Engineer: The target is a bacterial DUF4177 domain-containing protein: MNRSLGYLGYLDPPLREPVQPPIVYVRDELVWAYKQLARNLAKEDAPTEAELNALGADGWELTAIFTDSPFVYFYFKRLADSDGN

The starting antibody Fv, with its heavy chain (HC) and light chain (LC) each numbered sequentially, is: VH: QVQLVESGPALVKPTQTLTLTCSFSGFSLKRDGGMASWIRQPPGKALEWLALIAFNDMKYYSSSLKTRLTISKDTSKSQVVLTMTNMDPVDTATYYCARVRFQFDGISFYFDLWGRGTLVTVSS VL: QPVLTQPPSASGTPGQRVTISCSGSSSKNVFGAVSWYQQVPGTAPKLLIYGNDKRPSGVPDRFSGSKSATSASLAISGLQSEDEADYYCAAASLGSDITLVFGGGTKLTVL

In silico complex, binder last:
Amino acid sequence: MNRSLGYLGYLDPPLREPVQPPIVYVRDELVWAYKQLARNLAKEDAPTEAELNALGADGWELTAIFTDSPFVYFYFKRLADSDGN
Amino acid sequence: QVQLVESGPALVKPTQTLTLTCSFSGFSLKRDGGMASWIRQPPGKALEWLALIAFNDMKYYSSSLKTRLTISKDTSKSQVVLTMTNMDPVDTATYYCARVRFQFDGISFYFDLWGRGTLVTVSS
Amino acid sequence: QPVLTQPPSASGTPGQRVTISCSGSSSKNVFGAVSWYQQVPGTAPKLLIYGNDKRPSGVPDRFSGSKSATSASLAISGLQSEDEADYYCAAASLGSDITLVFGGGTKLTVL
Repeated sequence: MNRSLGYLGYLDPPLREPVQPPIVYVRDELVWAYKQLARNLAKEDAPTEAELNALGADGWELTAIFTDSPFVYFYFKRLADSDGN
Repeated sequence: QVQLVESGPALVKPTQTLTLTCSFSGFSLKRDGGMASWIRQPPGKALEWLALIAFNDMKYYSSSLKTRLTISKDTSKSQVVLTMTNMDPVDTATYYCARVRFQFDGISFYFDLWGRGTLVTVSS
Repeated sequence: QPVLTQPPSASGTPGQRVTISCSGSSSKNVFGAVSWYQQVPGTAPKLLIYGNDKRPSGVPDRFSGSKSATSASLAISGLQSEDEADYYCAAASLGSDITLVFGGGTKLTVL
């Protein structure tokens, strides 16, 4: 923009030209990691509340359960950070 | 050059509040970077766990000491801080900070990296 | 308060196999997977075993771990004089609150 109006003049003046930065693709902010827990209910119990809370302490969310008797499969997800951790 | 270093050593009088800082380098306590914990060991005695802070700021404390303990972290400074109130001569110990890893299978919390320890002496 | 119990001492001669047990204090306490630590006097503990039976890089394969329902064991085969140290087990107690617990420690003497 000039000093009286905009950007012409002096000096290298009008740095009001639209410096849109180049489009820079960054990593998707939502990167999901997944884990499976399989239990044979003929030999062992399903996860208890305490076990689920321990997994939650490390950020794991139970998302799905699939049953193929006597097996049950529990699927957990967690957000990975930008460094894949 | 991954390490943790405890502040100190410290000499503290009974009833005073202890503040210990763990400075870490070469890693981050972000997601999957590990958690931080404090452990103490009185001279000639067993290791005793004190507190854990997870990457999402969930905090866990020894049940017998939880009214005296506060753990916090500042990831921008690469630091974890333990505060312990109302110190007593029985609290004299070497205090360690440690990195805790989690393994999904079997629900495993384990201390994979330890500081060298810092002596805290409580005497009148 | 959940407790992990270890024998206070163990001993062996060079070349022998020694085991150190770690057991929970109550059937009502649920513990997660066990980890084991070696502490040479005057130094910080060092991780030997995690996840009941896994060795981190740099730990000799003569150290091994196992677990049954409420008891875990550290085994040291081919015992060497440098194995003389204190050994601790640890696990998370998964009660109403999550608590990390160390065993009382075992002093291993190499005769």

Analyst: All the structures and outcomes here are computed predictions, with no experimental check behind them.

Engineer: What does HC N56L do in CDR-H2?

Analyst: Predicted binding is weaker. HC Asn56 only grazes Gly56 and Ala57 on the target's helix, and with leucine the antibody cannot be placed reliably. A small polar side chain may suit this edge better, though so faint a contact explains little. The starting design remains the running best.

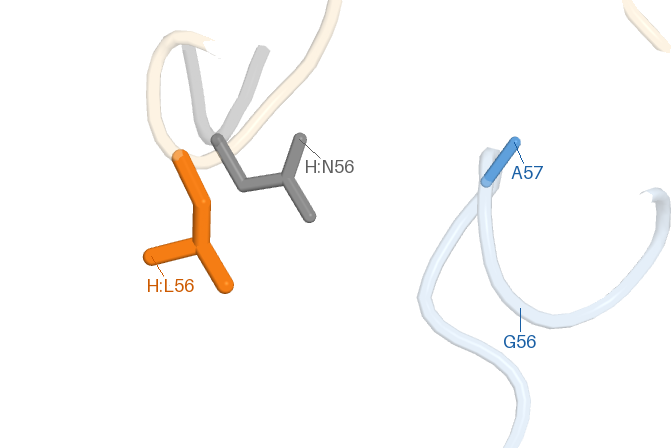
HC N56L beside target Gly56 and Ala57, with the old side chain gray, the new one orange and the target's residues blue. Each close-up shows one of several predicted models, with close polar atoms joined by dashes; the description keeps to bonds found in a majority of the models.

Engineer: And HC D105E, in CDR-H3?

Analyst: It is predicted to be damaging, so aspartate stays. HC Asp105 has no lasting contact with the target, yet lengthening it by one carbon leaves the binding position uncertain. The contacts do not explain this, although the shorter acid might help shape the loop.

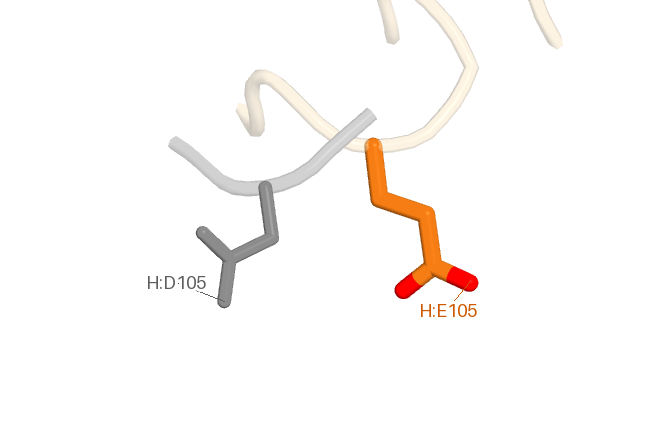
HC D105E, with no target residue near enough to be drawn.

Engineer: How does HC Y60M fare in CDR-H2?

Analyst: This mutant has weaker predicted binding and is set aside. HC Tyr60 brushes target Ala57, whereas methionine yields no dependable arrangement of the complex. A rigid aromatic ring may support this part of the interface better than a flexible chain.

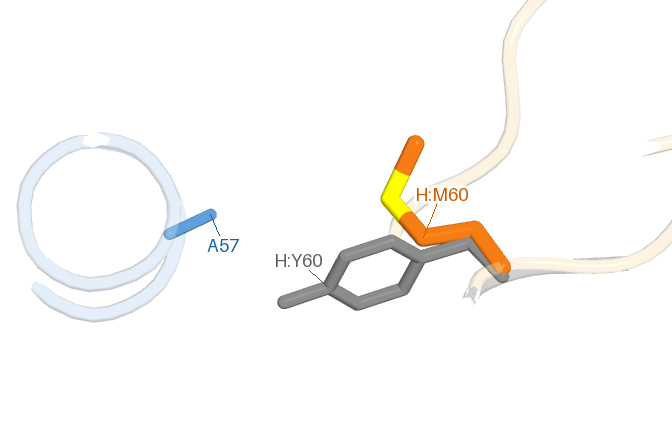
HC Y60M near target Ala57.

Engineer: What about LC I98V, in CDR-L3?

Analyst: Predicted binding is stronger, and this becomes the running best. LC Ile98 rests against target Ala54, while valine touches both Ala50 and Ala54. HC Tyr60 also gains a hydrogen bond to the backbone of target Asn53. Alanines leave a shallow nonpolar face on the helix, and the shorter side chain plausibly lets the antibody settle against it.

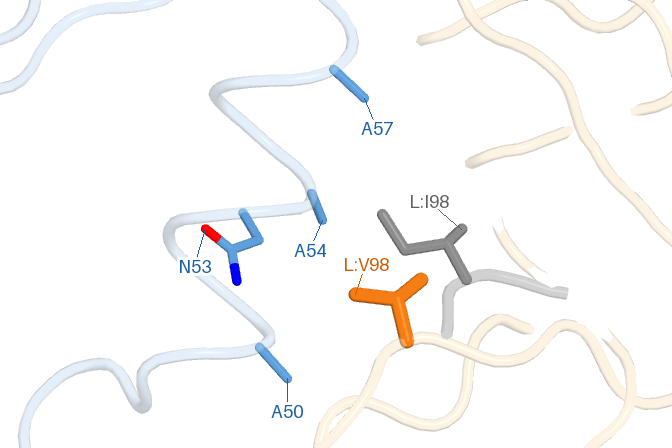
LC I98V with target Ala50, Asn53, Ala54 and Ala57.

Engineer: What happens with HC R101G/F109Y, both in CDR-H3?

Analyst: The pair is predicted to be severely damaging and is dropped. HC Arg101 has no steady partner on the target, and HC Phe109 lies against target Ala54. The mutant has no trustworthy placement. Glycine could loosen the loop, or tyrosine could push a hydroxyl into a nonpolar contact, but the two effects cannot be separated.

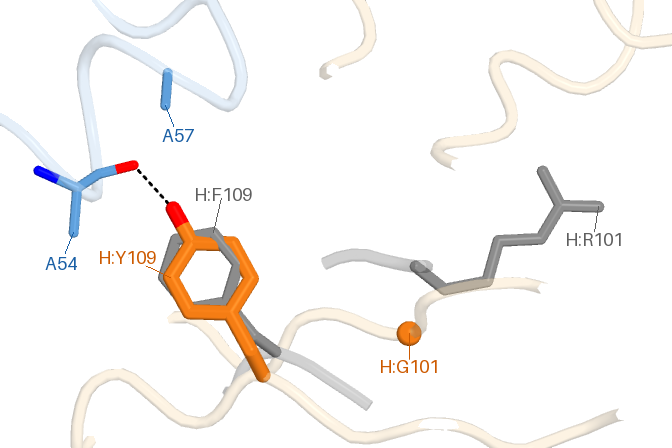
HC R101G/F109Y with target Ala54 and Ala57.

Engineer: And HC G33R, in CDR-H1?

Analyst: It is predicted to be advantageous and joins the running best. Glycine makes no consistent contact, but arginine lies along target Arg78 and Asp81, forms a salt bridge with Asp81 and hydrogen-bonds to the backbone of Asn85. HC Phe55 also gains a backbone-to-backbone hydrogen bond with target Ala57, which HC Asn56 now presses against. The added reach seems to outweigh having a like charge close to target Arg78.

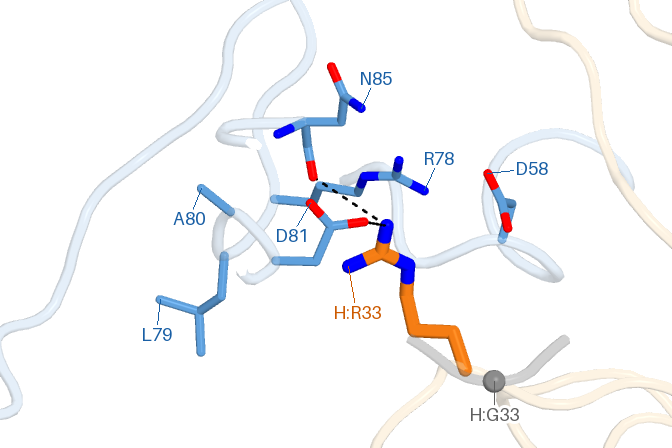
HC G33R with target Asp58, Arg78, Leu79, Ala80, Asp81 and Asn85.

Engineer: What does HC R33K do at that same position?

Analyst: It is predicted to be tolerated, with no clear change, so the running best keeps arginine. Lysine stays near target Arg78 and hydrogen-bonds to the backbone of Leu79, giving up the links to Asp81 and Asn85. Around target Ala57, HC Met35 and Met58 gain contact while HC Phe55, Asn56 and Phe109 lose it. This suggests that a long, positive side chain matters more than that particular salt bridge.

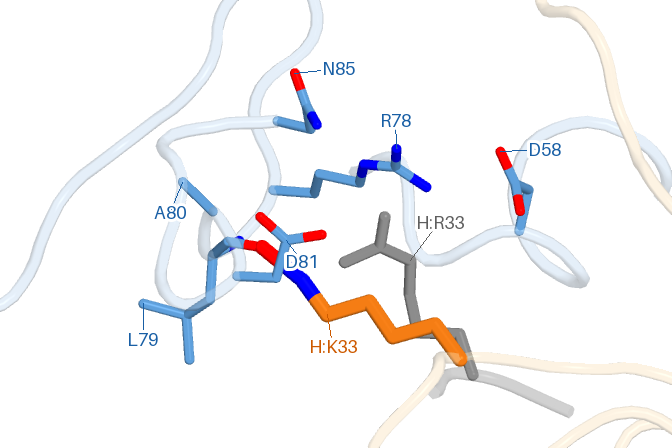
HC R33K with target Asp58, Arg78, Leu79, Ala80, Asp81 and Asn85.

Engineer: How does LC L94E/V98L turn out in CDR-L3?

Analyst: Predicted binding is weaker, and neither mutation is kept. LC Leu94 touches target Ala50 and Glu51 and makes a backbone hydrogen bond to Thr48, whereas glutamate only skims Ala50. Leucine at LC 98 loses valine's contacts with target Ala50 and Ala54. HC Phe104 also shifts away from target Lys35, Gln36 and Trp60 toward Glu51, and HC Asp32 gains a hydrogen bond to target Ser82 while nearing the like-charged Asp81. Repulsion from target Glu51 or a poor leucine fit could each be responsible.

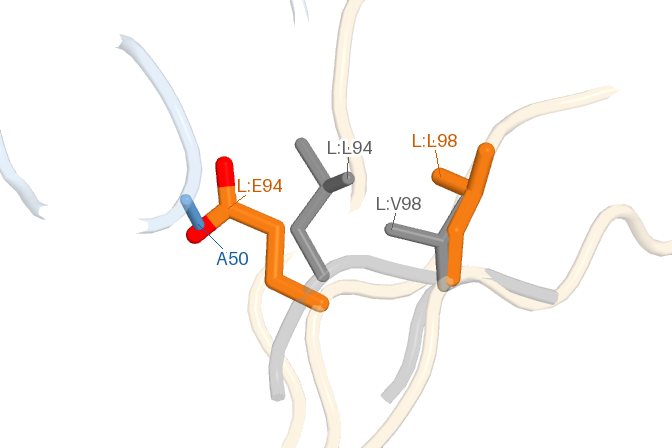
LC L94E/V98L near target Ala50.

Engineer: What about HC M35P, in CDR-H1?

Analyst: Predicted binding is much weaker, so methionine stays. HC Met35 only lightly touches target Ala57 and Asp58, yet with proline the complex has no well-defined arrangement. Proline restricts the backbone and removes its hydrogen-bond donor, which may distort the base of the loop.

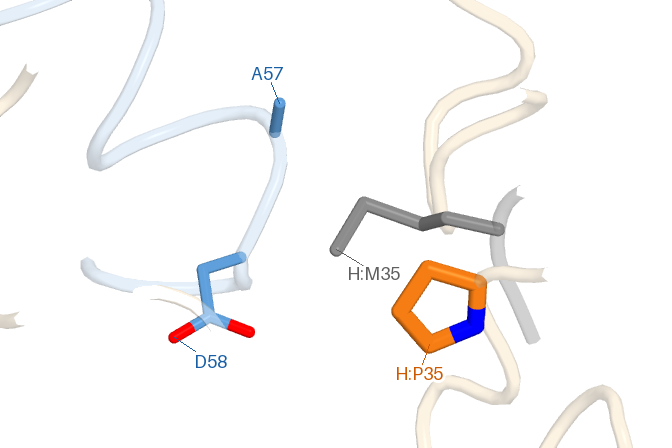
HC M35P near target Ala57 and Asp58.

Engineer: And LC L94F, in CDR-L3?

Analyst: This mutation is predicted to be advantageous and enters the running best. Phenylalanine keeps leucine's contacts with target Ala50 and Glu51 and extends to Ala54. The backbone hydrogen bond to target Thr48 goes, as do the links from HC Phe55 and Phe109 to target Ala57. Wider coverage of the helix may repay those losses in this design.

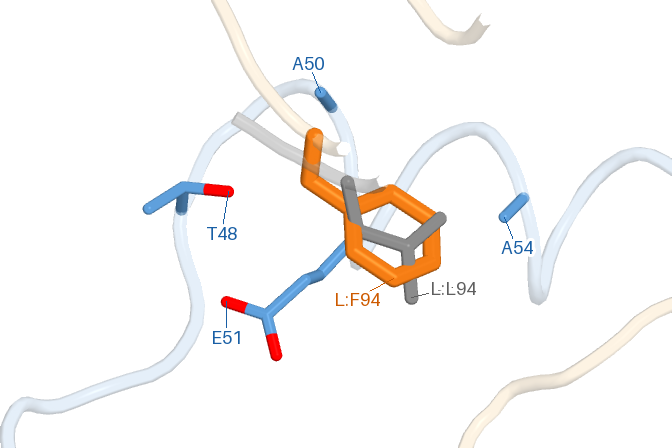
LC L94F with target Thr48, Ala50, Glu51 and Ala54.

Engineer: What does HC M35G do in CDR-H1?

Analyst: It is predicted to be highly damaging and is discarded. Methionine's light touch on target Ala57 and Asp58 gives way to an uncertain placement of the whole antibody. Glycine and proline have very different flexibility, but both remove a long side chain, so that bulk may help support the binding surface.

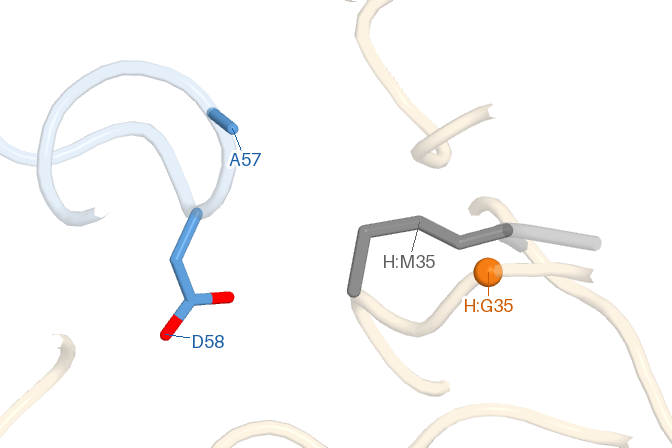
HC M35G near target Ala57 and Asp58.

Engineer: How about HC F104E, in CDR-H3?

Analyst: Predicted binding is far weaker, and the running best stands. HC Phe104 nestles among target Lys35, Gln36, Leu37 and Phe76 on the strands, Leu55 on the helix and Trp60 in a loop. With glutamate, no convincing complex emerges. Burying a charge in this largely hydrophobic pocket is probably costly, even with target Lys35 nearby.

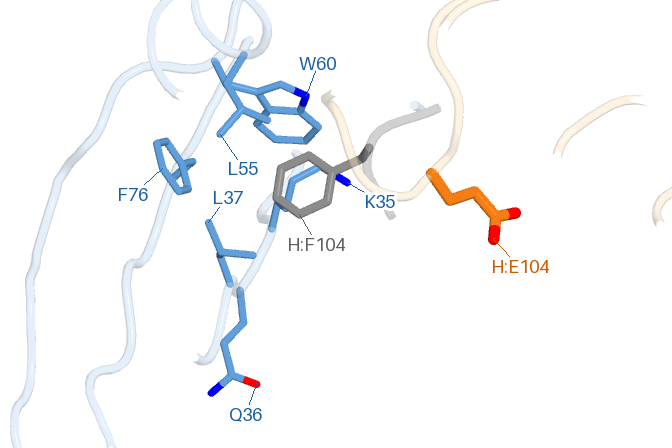
HC F104E with target Lys35, Gln36, Leu37, Leu55, Trp60 and Phe76.

Engineer: And HC R33S/F104L, spanning CDR-H1 and CDR-H3?

Analyst: Together they are predicted to be very damaging, so neither is carried forward. In the running best, HC Arg33 lies against target Arg78 and hydrogen-bonds to the backbone of Leu79, while HC Phe104 fills its pocket. The mutant cannot be positioned with confidence. Serine lacks the reach and leucine lacks the ring, but either loss, or both, could be the cause.

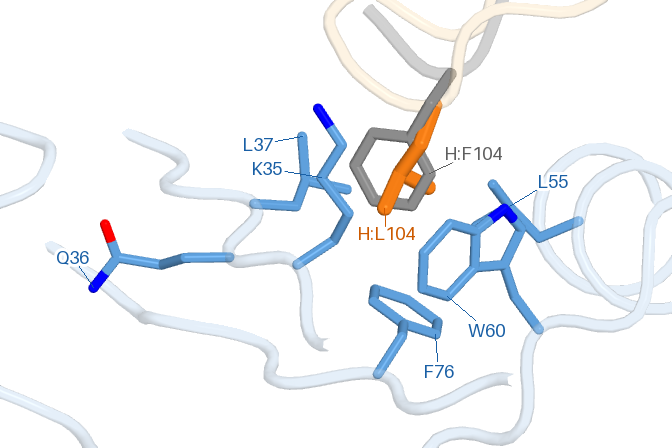
The HC F104L mutation with target Lys35, Gln36, Leu37, Leu55, Trp60 and Phe76.

Engineer: What comes of HC M35K, in CDR-H1?

Analyst: Predicted binding is stronger, making this the running best. Where methionine only brushes target Ala57 and Asp58, lysine sits against Asp58 and forms a salt bridge with it. HC Phe55 gains contact with target Asp58 too, and HC Met58 replaces HC Asn56 against target Ala57. Lysine seems to preserve the length that glycine and proline lack while adding a complementary charge.

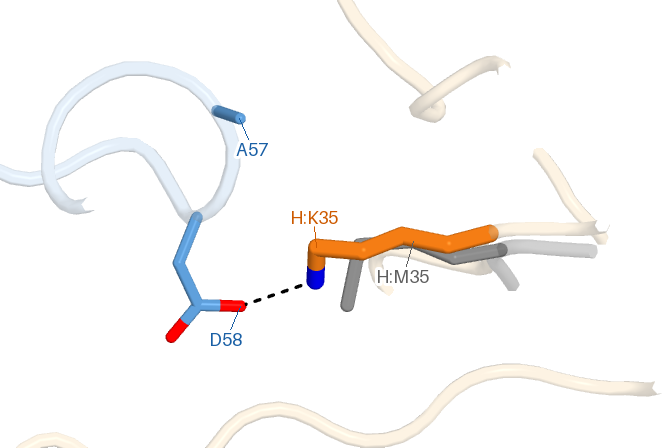
HC M35K with target Ala57 and Asp58.

Engineer: How does HC F104I fare in CDR-H3?

Analyst: It gives much weaker predicted binding, so phenylalanine stays. Isoleucine holds on to target Lys35 and Leu55 but loses Gln36, Leu37, Trp60 and Phe76, and LC Phe94 slips off target Ala54. Being hydrophobic is apparently not enough here. The pocket seems to need the size and flat shape of the ring.

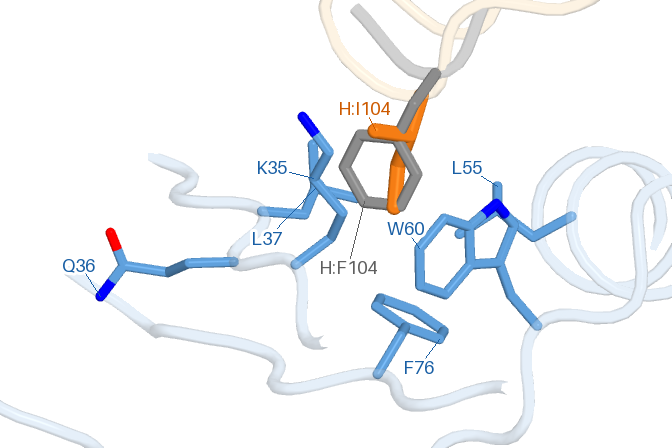
HC F104I with target Lys35, Gln36, Leu37, Leu55, Trp60 and Phe76.

Engineer: What about LC D97A, in CDR-L3?

Analyst: It is predicted to be tolerated, leaving binding about level and the running best unchanged. Aspartate and alanine both just graze target Ala50. The charge at this peripheral position appears to contribute little either way.

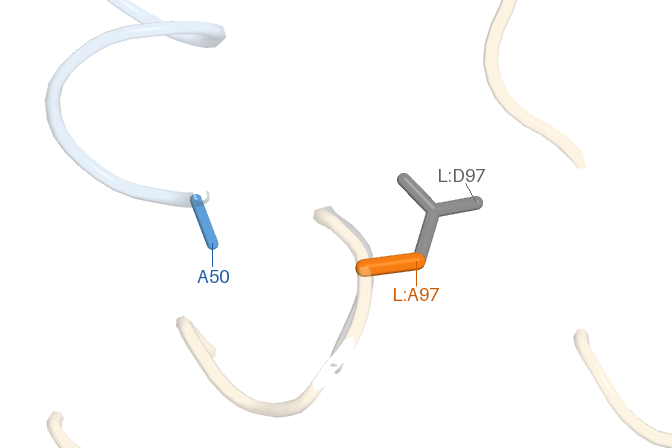
LC D97A near target Ala50.

Engineer: And HC R31I/Y60F, in CDR-H1 and CDR-H2?

Analyst: The combination is predicted to be advantageous, and both mutations enter the running best. HC Arg31 by now only skims target Asp81 and Ser82, and isoleucine makes no steady contact. At HC 60, phenylalanine keeps the contact with target Ala57 and trades tyrosine's hydrogen bond to the Asn53 backbone for close contact with that residue. This fits a preference for a ring over methionine, but neither mutation can be credited alone.

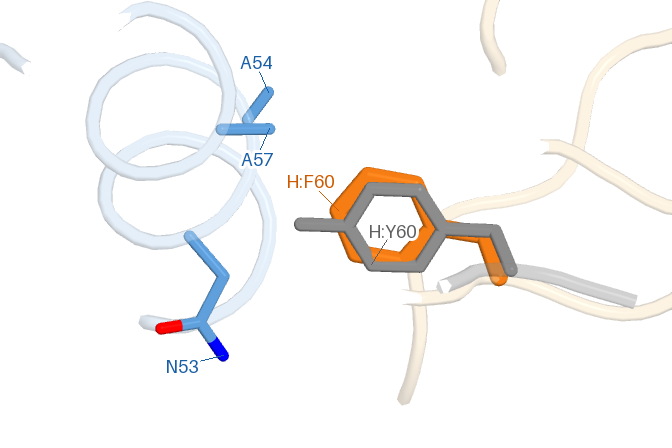
The HC Y60F mutation with target Asn53, Ala54 and Ala57.

Engineer: What does LC F94L do in this background?

Analyst: Predicted binding is essentially unchanged, so the running best keeps phenylalanine. Leucine retains target Ala50 and Glu51, loses Ala54 and restores the backbone hydrogen bond to Thr48, while HC Lys35 gains contact with target Ala57. The ring's earlier advantage therefore seems to depend on the surrounding residues.

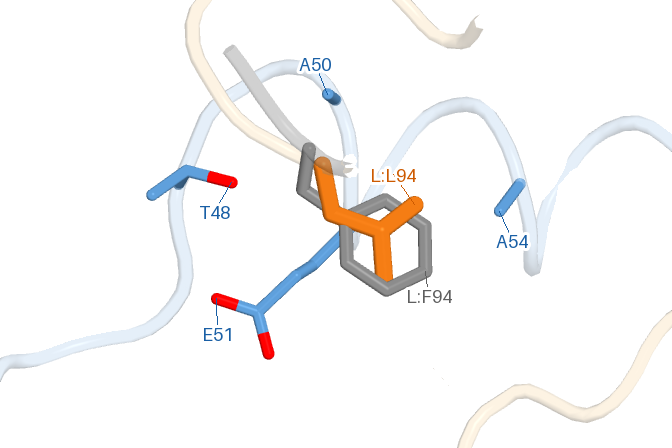
LC F94L with target Thr48, Ala50, Glu51 and Ala54.

Engineer: Which design is best overall?

Analyst: The one carrying HC R31I/G33R/M35K/Y60F and LC L94F/I98V. Its predicted binding is far stronger than that of the starting design, and its interface is modelled with confidence.

Its sequence is: VH: QVQLVESGPALVKPTQTLTLTCSFSGFSLKIDRGKASWIRQPPGKALEWLALIAFNDMKFYSSSLKTRLTISKDTSKSQVVLTMTNMDPVDTATYYCARVRFQFDGISFYFDLWGRGTLVTVSS VL: QPVLTQPPSASGTPGQRVTISCSGSSSKNVFGAVSWYQQVPGTAPKLLIYGNDKRPSGVPDRFSGSKSATSASLAISGLQSEDEADYYCAAASFGSDVTLVFGGGTKLTVL

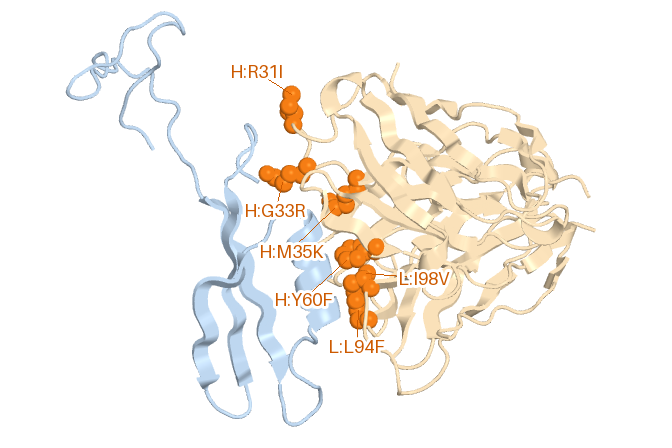
The whole final complex, with the target pale blue, the binder pale orange and the side chains that differ from the start as orange spheres.

Engineer: What does this target want from a binder?

Analyst: The predictions favor phenylalanine at HC 104, filling the pocket around target Leu37, Leu55, Trp60 and Phe76. They also favor nonpolar cover along the target's helix from Ala50 to Asp58, supplied by HC Phe102, Ile107 and Phe109, a compact valine at LC 98, and phenylalanine or leucine at LC 94. An aromatic ring at HC 60 and HC Met58 extend that cover over target Asn53 and Ala57.

Long, positive side chains suit CDR-H1: lysine at HC 35 to pair with target Asp58, and arginine or lysine at HC 33 to reach the stretch around target Leu79.

The predictions disfavor glutamate or isoleucine at HC 104, glycine or proline at HC 35, methionine at HC 60, leucine at HC 56 and glutamate at HC 105. HC R101G/F109Y, HC R33S/F104L and LC L94E/V98L are also pairs to avoid, though the part each mutation plays is unresolved.